# Side-chain requirements for a minibinder against a Eubacteriales NADH dehydrogenase

This site on an NADH dehydrogenase from Eubacteriales mixes aliphatic and aromatic side chains with charged residues and polar backbone groups. A binder has to cover the nonpolar surface without leaving polar groups buried and unpaired. Here a helical minibinder of 72 residues is varied in steps, each made on the best design so far, called the parent. All structures are computed, and each outcome comes from comparing how a predictive model rates the interfaces, with nothing measured.

Target sequence: MVVKVCVGSACYVKGSHKVINRIKELIELNNLKDKVELKAAFCLGHCTNAVSVEIDETDIFGVDFNNVDEFFNTYIKKKVE

Starting binder sequence: SNPYRVAVRLAQILVEEQEDEELARKRRKVLDEIKEIAKKLEETNYEDFKLRREFAEKMVEFADIYIDWLNK

The two are predicted to dock like this:
Amino acid sequence: MVVKVCVGSACYVKGSHKVINRIKELIELNNLKDKVELKAAFCLGHCTNAVSVEIDETDIFGVDFNNVDEFFNTYIKKKVE
Amino acid sequence: SNPYRVAVRLAQILVEEQEDEELARKRRKVLDEIKEIAKKLEETNYEDFKLRREFAEKMVEFADIYIDWLNK
């Protein structure tokens, strides 16, 4: 699974680095380093009030500090376990 | 405010606050390139799409250096 976090200028100021940090922490806490690849990206094509996160070049989500744990459990952890 | 200027400021803070000297050095090299692109963007009123793309590509490189470091 490839998870891309948008770091375009608008998303970056919305907190891309915090989203990256938390997703990476959750990958390690759940022992998923061999199943989930985290990467940066830009031009994900969605204007949101949150950080754009793409899964496997198909699905795009709005992620922020308040929902990142639920996002990870629902769309990353459950999909790769 | 201008998202390019804010992004450069945030990236600068992240490099300055980084305790790992090798990571900070690697990201500073990319940050210097980002600053050069931002200067050119300012000179064109942030309307040059090629420069916007170059800025975004370097921001990806800056973030991926950190992500790669976290994987070690």

## Helix 1 at position 14

The first step, L14S in binder helix 1, scores far above the starting design. With Leu14 the model cannot place the binder reliably, whereas Ser14 rests against target His17. A compact polar side chain may suit this spot better than a hydrophobic one. The variant becomes the parent.

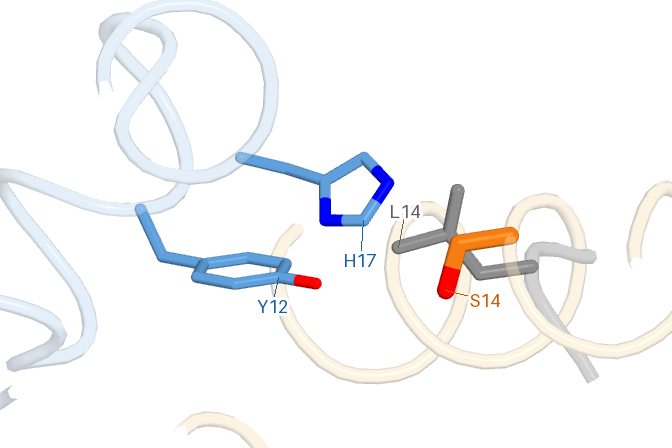
L14S is shown with target Tyr12 and His17, with the old side chain in gray, the new one in orange and target residues in blue. In every panel, a dashed line is a polar contact in that particular model; some don't hold up in repeat predictions, and the text doesn't count them.

## Helix 3 and the surface around target Val7 and Phe42

M59D, in helix 3, is predicted to be very harmful. Binder Met59 lies against target Val7 and Tyr12, and with aspartate there the complex has no dependable arrangement. The likely cost is a charge stripped of water on a nonpolar surface. Met59 stays.

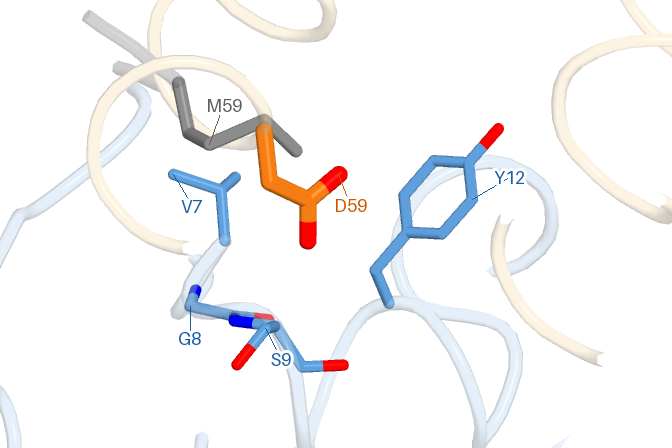
M59D is shown with target Val7, Gly8, Ser9 and Tyr12.

With S14Y + M59L, predicted affinity is much lower. The parent's Ser14 meets target His17 and its Met59 meets Val7 and Tyr12, but the variant has no settled position. Tyrosine may be too bulky, or branched leucine may fit less well than flexible methionine. The effects cannot be separated, and both substitutions are dropped.

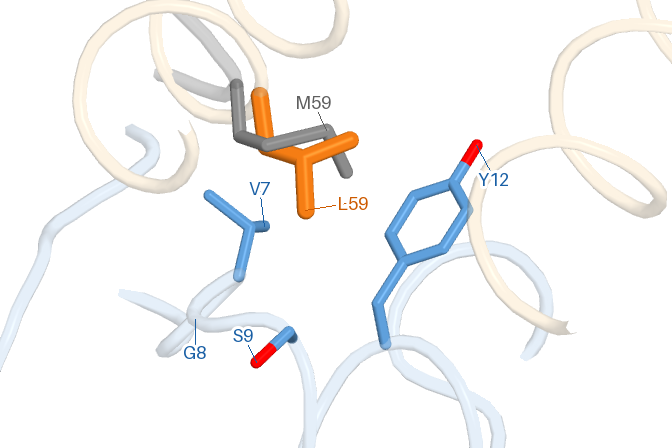
M59L appears beside target Val7, Gly8, Ser9 and Tyr12.

V60W scores far below the parent. Binder Val60 nestles among target Val7, Ala40, Ala41 and Phe42, and with tryptophan the model no longer finds a convincing complex. The indole ring is probably too large for this space.

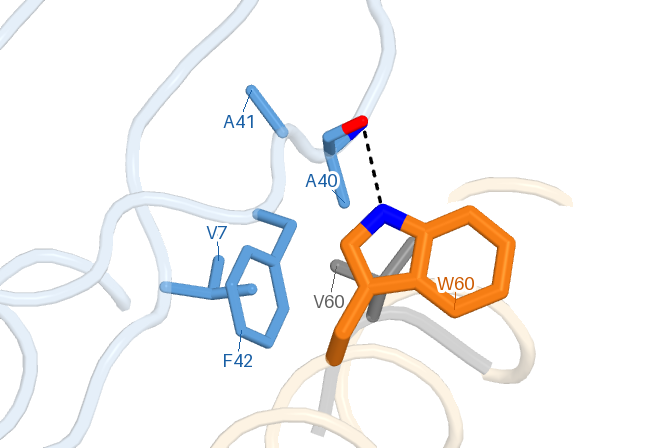
V60W is drawn with target Val7, Ala40, Ala41 and Phe42.

At the same position, V60M makes the design much less likely to bind, by the model. The valine's close fit again gives way to an uncertain placement. Both replacements are hydrophobic and longer than valine, which suggests that size and shape matter here even for a flexible chain. Val60 is retained.

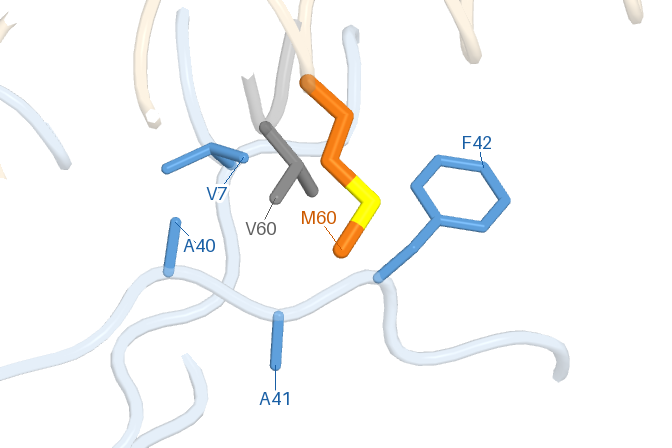
V60M is drawn with target Val7, Ala40, Ala41 and Phe42.

A56N, one helical turn earlier, is predicted to be helpful. Binder Ala56 touches target Phe42. Asparagine keeps that contact and adds a hydrogen bond to the backbone of target Ser9, so the gain plausibly comes from pairing its amide with a main-chain group. Asn56 is carried forward.

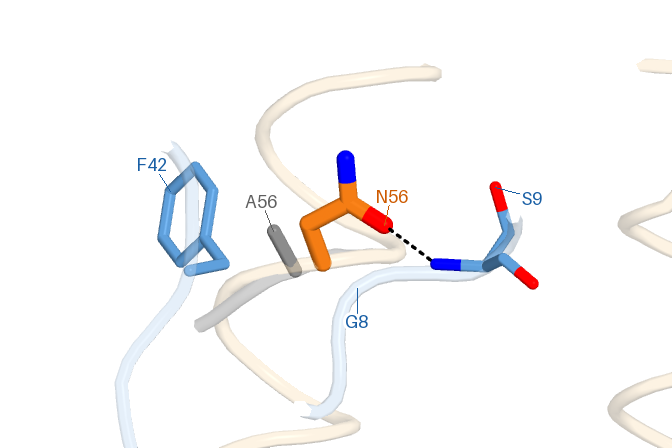
A56N is shown with target Gly8, Ser9 and Phe42.

Predicted affinity is about the same after E57I. Both glutamate and isoleucine lean on target Phe42, and making this contact more hydrophobic brings no evident benefit. The parent keeps Glu57.

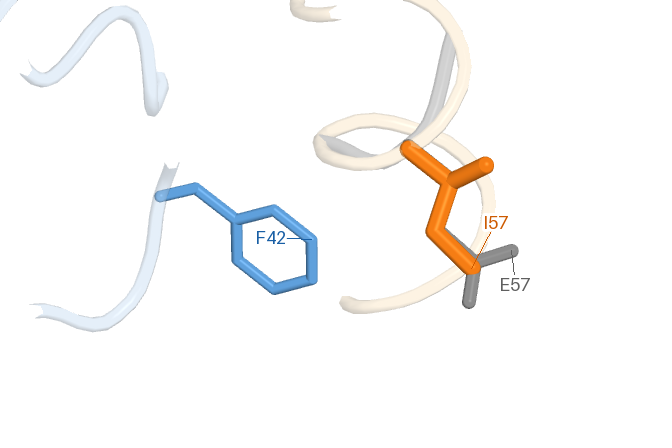
E57I appears next to target Phe42.

## The binder's C-terminal end and the flanks of the interface

D64N + K72Q scores above the parent. In helix 3, Asn64 preserves the hydrogen bond that Asp64 makes to the backbone of target Ala40 and also presses against that residue, while binder Val60 loses its contact with it. Position 72, in the terminal loop, only grazes target Lys33 before and after. A neutral amide may be easier to bury at 64, or removing Lys72 may ease repulsion from Lys33. Neither substitution is tested alone, and both enter the parent.

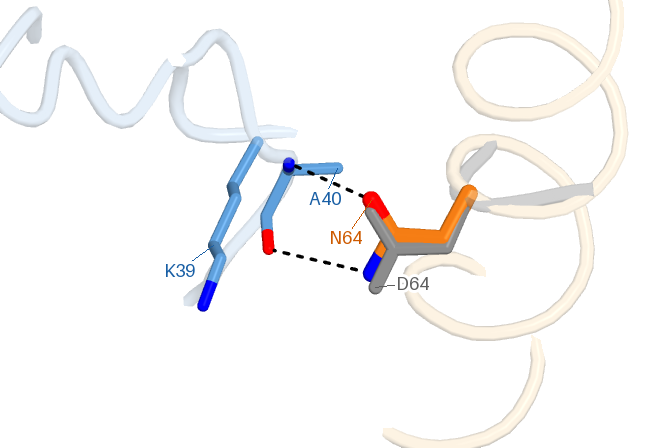
D64N is shown with target Lys39 and Ala40.

The model rates Y4T + Y66L as far less likely to bind. Binder Tyr4, in helix 1, lies on target Ser9, which threonine hardly reaches. Binder Tyr66, in helix 3, spans target His17, Ile20 and Asn21 and hydrogen-bonds to Asn21, whereas leucine merely brushes His17 and Asn21. Binder Glu57 also loses contact with target Phe42. The shorter side chains seem to leave surface uncovered, although the share of each is unknown. Both tyrosines stay.

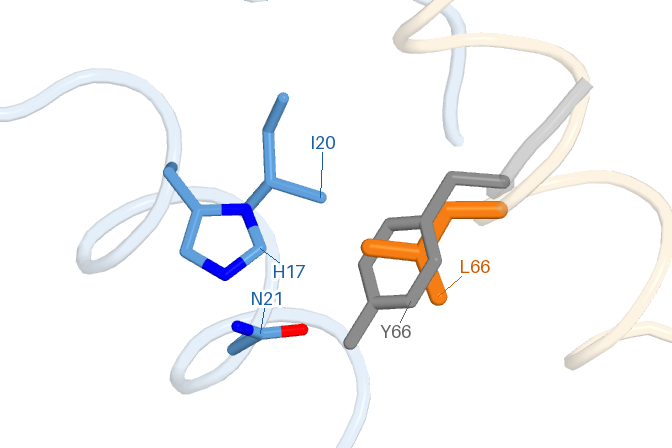
Y66L is drawn with target His17, Ile20 and Asn21.

Q72F lowers predicted affinity. Where Gln72 only skims target Lys33, phenylalanine settles against target Lys24 and Ile27. However, binder Asn71 loses its hydrogen bond to Lys24, and Glu57 its contact with target Phe42. Accommodating the ring may shift the binder at a cost that outweighs the new packing, and Gln72 is kept.

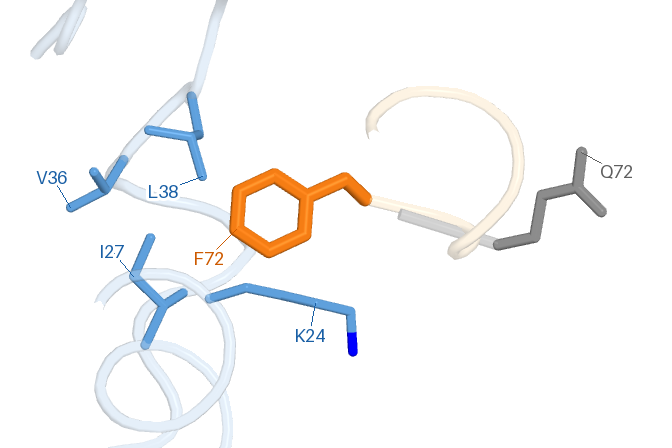
Q72F is shown with target Lys24, Ile27, Val36 and Leu38, with the old binder superimposed on the new pose.

E57V, in helix 3, is predicted to be harmless but no real help. Valine touches target Phe42, as glutamate and isoleucine do, so this contact appears to tolerate either a charged or an aliphatic residue. The parent is unchanged.

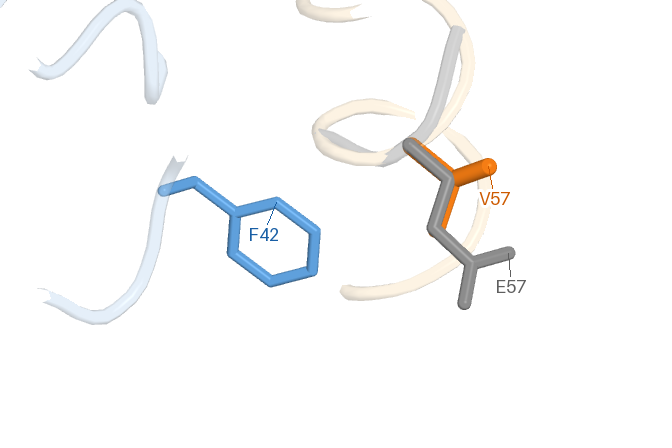
E57V appears next to target Phe42.

## Around target Tyr12 and His17

R27H, in helix 2, scores below the parent. Binder Arg27 makes only glancing contact with target His17, and histidine makes no consistent contact with the target. So small a difference does not readily explain the result. Arg27 remains.

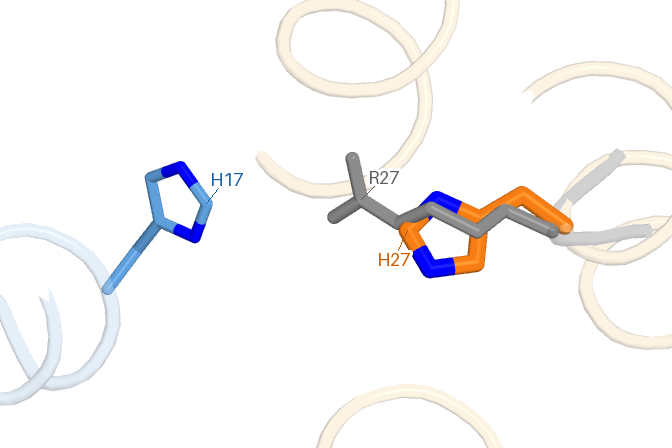
R27H is drawn with target His17.

For A63R, in helix 3, predicted affinity is far lower. Binder Ala63 sits against target Val7, and the arginine variant cannot be placed with any certainty. A space that suits a methyl group probably cannot take a long, charged side chain. Alanine is retained.

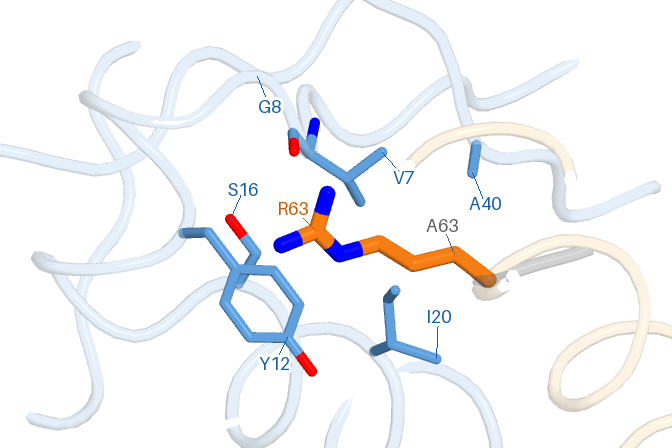
A63R is overlaid on the parent's pose, with target Val7, Gly8, Tyr12, Ser16, Ile20 and Ala40.

S14N, in helix 1, scores about level with the parent. Asparagine keeps serine's contact with target His17 and adds a hydrogen bond to target Tyr12, which may only repay the cost of taking the amide out of water. The result fits a preference for modestly sized polar residues here, and Ser14 stays.

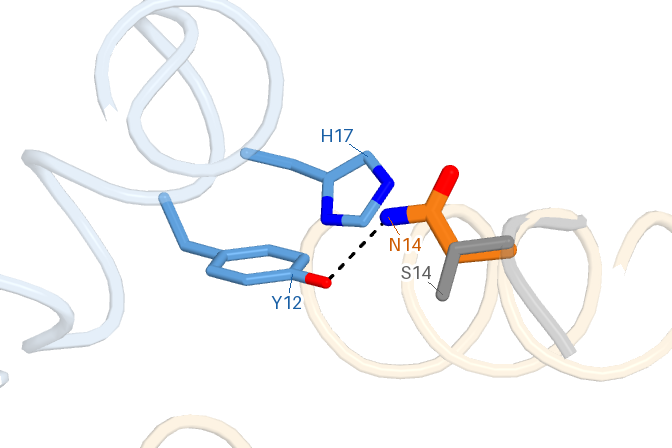
S14N is shown with target Tyr12 and His17.

L10Y, one turn away, is predicted to be harmful. Leucine and tyrosine both lie against target Tyr12 and Val13, so the contacts alone give no explanation. The rigid ring and its hydroxyl may fit this patch less well. Leu10 is kept.

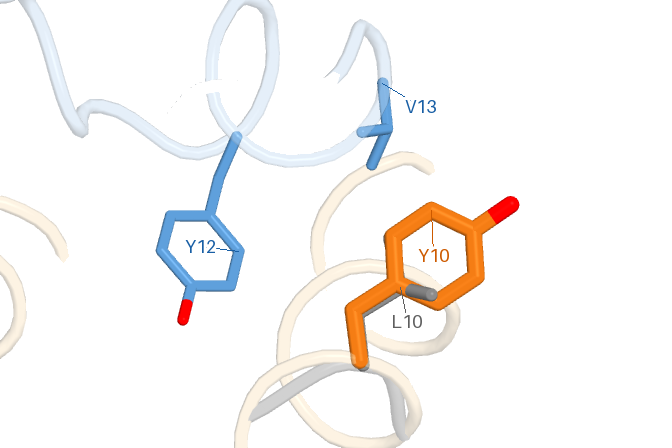
L10Y appears beside target Tyr12 and Val13.

## The edges near target Ser9 and Lys24

P3S + N56Y leaves the design much less likely to bind, by the model. In helix 1, Ser3 keeps proline's contact with target Ser9 and adds a hydrogen bond to it. In helix 3, Asn56 of this parent touches target Gly8 and Phe42 and hydrogen-bonds to the Ser9 backbone. Tyr56 lies against the same residues without that bond, and binder Met59 loses contact with target Val7. The missing bond, the larger ring or the loss of proline's rigidity could each contribute. Neither substitution is adopted.

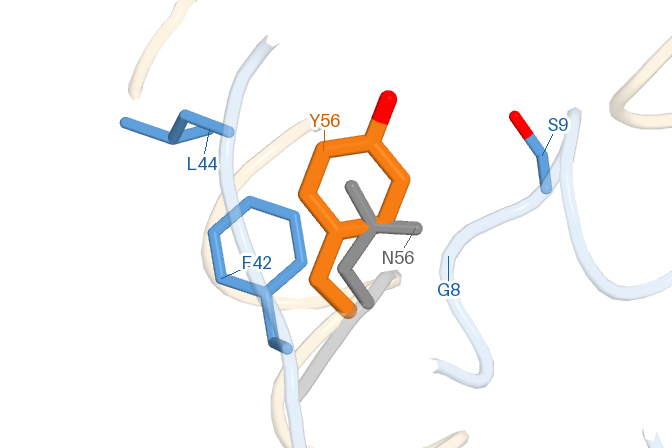
N56Y is drawn with target Gly8, Ser9, Phe42 and Leu44.

Y66K + N71Y, both in helix 3, scores far below the parent. Lys66 gives up tyrosine's contacts with target His17, Ile20 and Asn21 and puts a positive charge near target Lys24. Tyr71 trades asparagine's hydrogen bond to Lys24 for contact with target Lys33 and hydrogen bonds to the backbone of Val36 and Leu38. Binder Leu70 gains contacts with target Glu28 and Lys33, including a hydrogen bond from its own backbone to Lys33. Meanwhile, binder Leu10 parts from target Val13, and binder Glu57 from target Phe42. The gains at the helix end apparently cannot offset the losses and the repulsion, though neither substitution can be blamed alone. The parent stands.

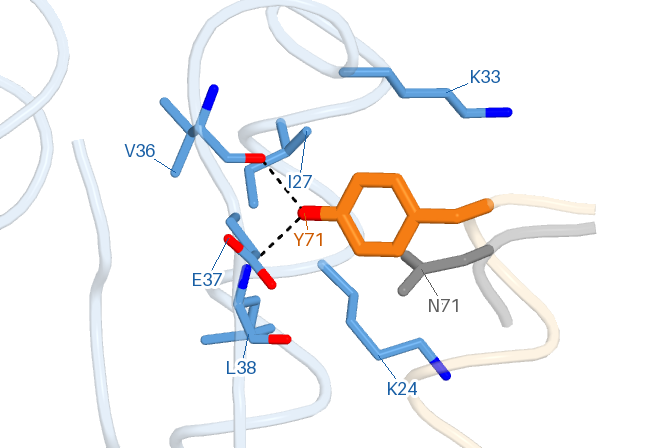
N71Y is shown with target Lys24, Ile27, Lys33, Val36, Glu37 and Leu38.

## The whole interface

The best design carries L14S + A56N + D64N + K72Q. It scores far above the start, and its interface is predicted with confidence.

Final binder sequence: SNPYRVAVRLAQISVEEQEDEELARKRRKVLDEIKEIAKKLEETNYEDFKLRREFNEKMVEFANIYIDWLNQ

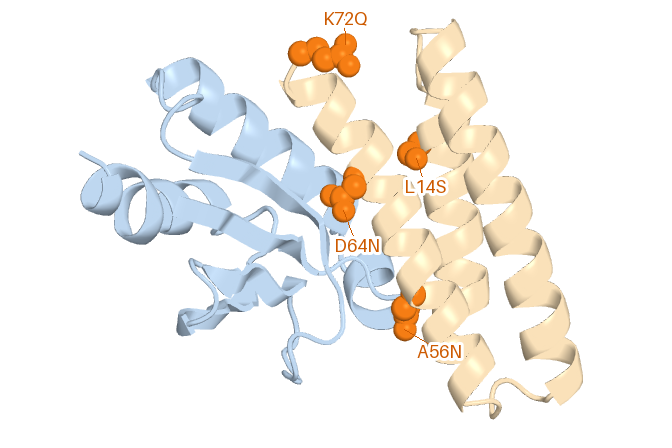
The final complex is shown with the target in pale blue, the binder in pale orange and the side chains that differ from the start as orange spheres.

The predictions favor an interface carried by binder helices 1 and 3, with a closely fitted nonpolar center. Around target Val7, this means flexible Met59, compact Val60 and small Ala63. Binder Leu10 covers target Tyr12 and Val13, while Ile67, which is not varied, bridges target Ile20 and the strand from Leu38 to Ala40. Binder Tyr66 offers both a ring and a hydrogen bond to the target helix bearing Asn21. It appears worth keeping, as does Tyr4, although both are changed only in pairs of substitutions.

Around that center, the model prefers modest, neutral polar side chains: serine or asparagine at binder position 14, asparagine at 56 to reach the target backbone, and Asn64 together with Gln72. Position 57 accepts glutamate, isoleucine or valine, and arginine is preferred to histidine at 27. The predictions argue against charged residues at 59 or 63, extra bulk at 10 or 60, and new aromatic contacts at the C-terminal end that come at the expense of existing packing and of the hydrogen bond between binder Asn71 and target Lys24.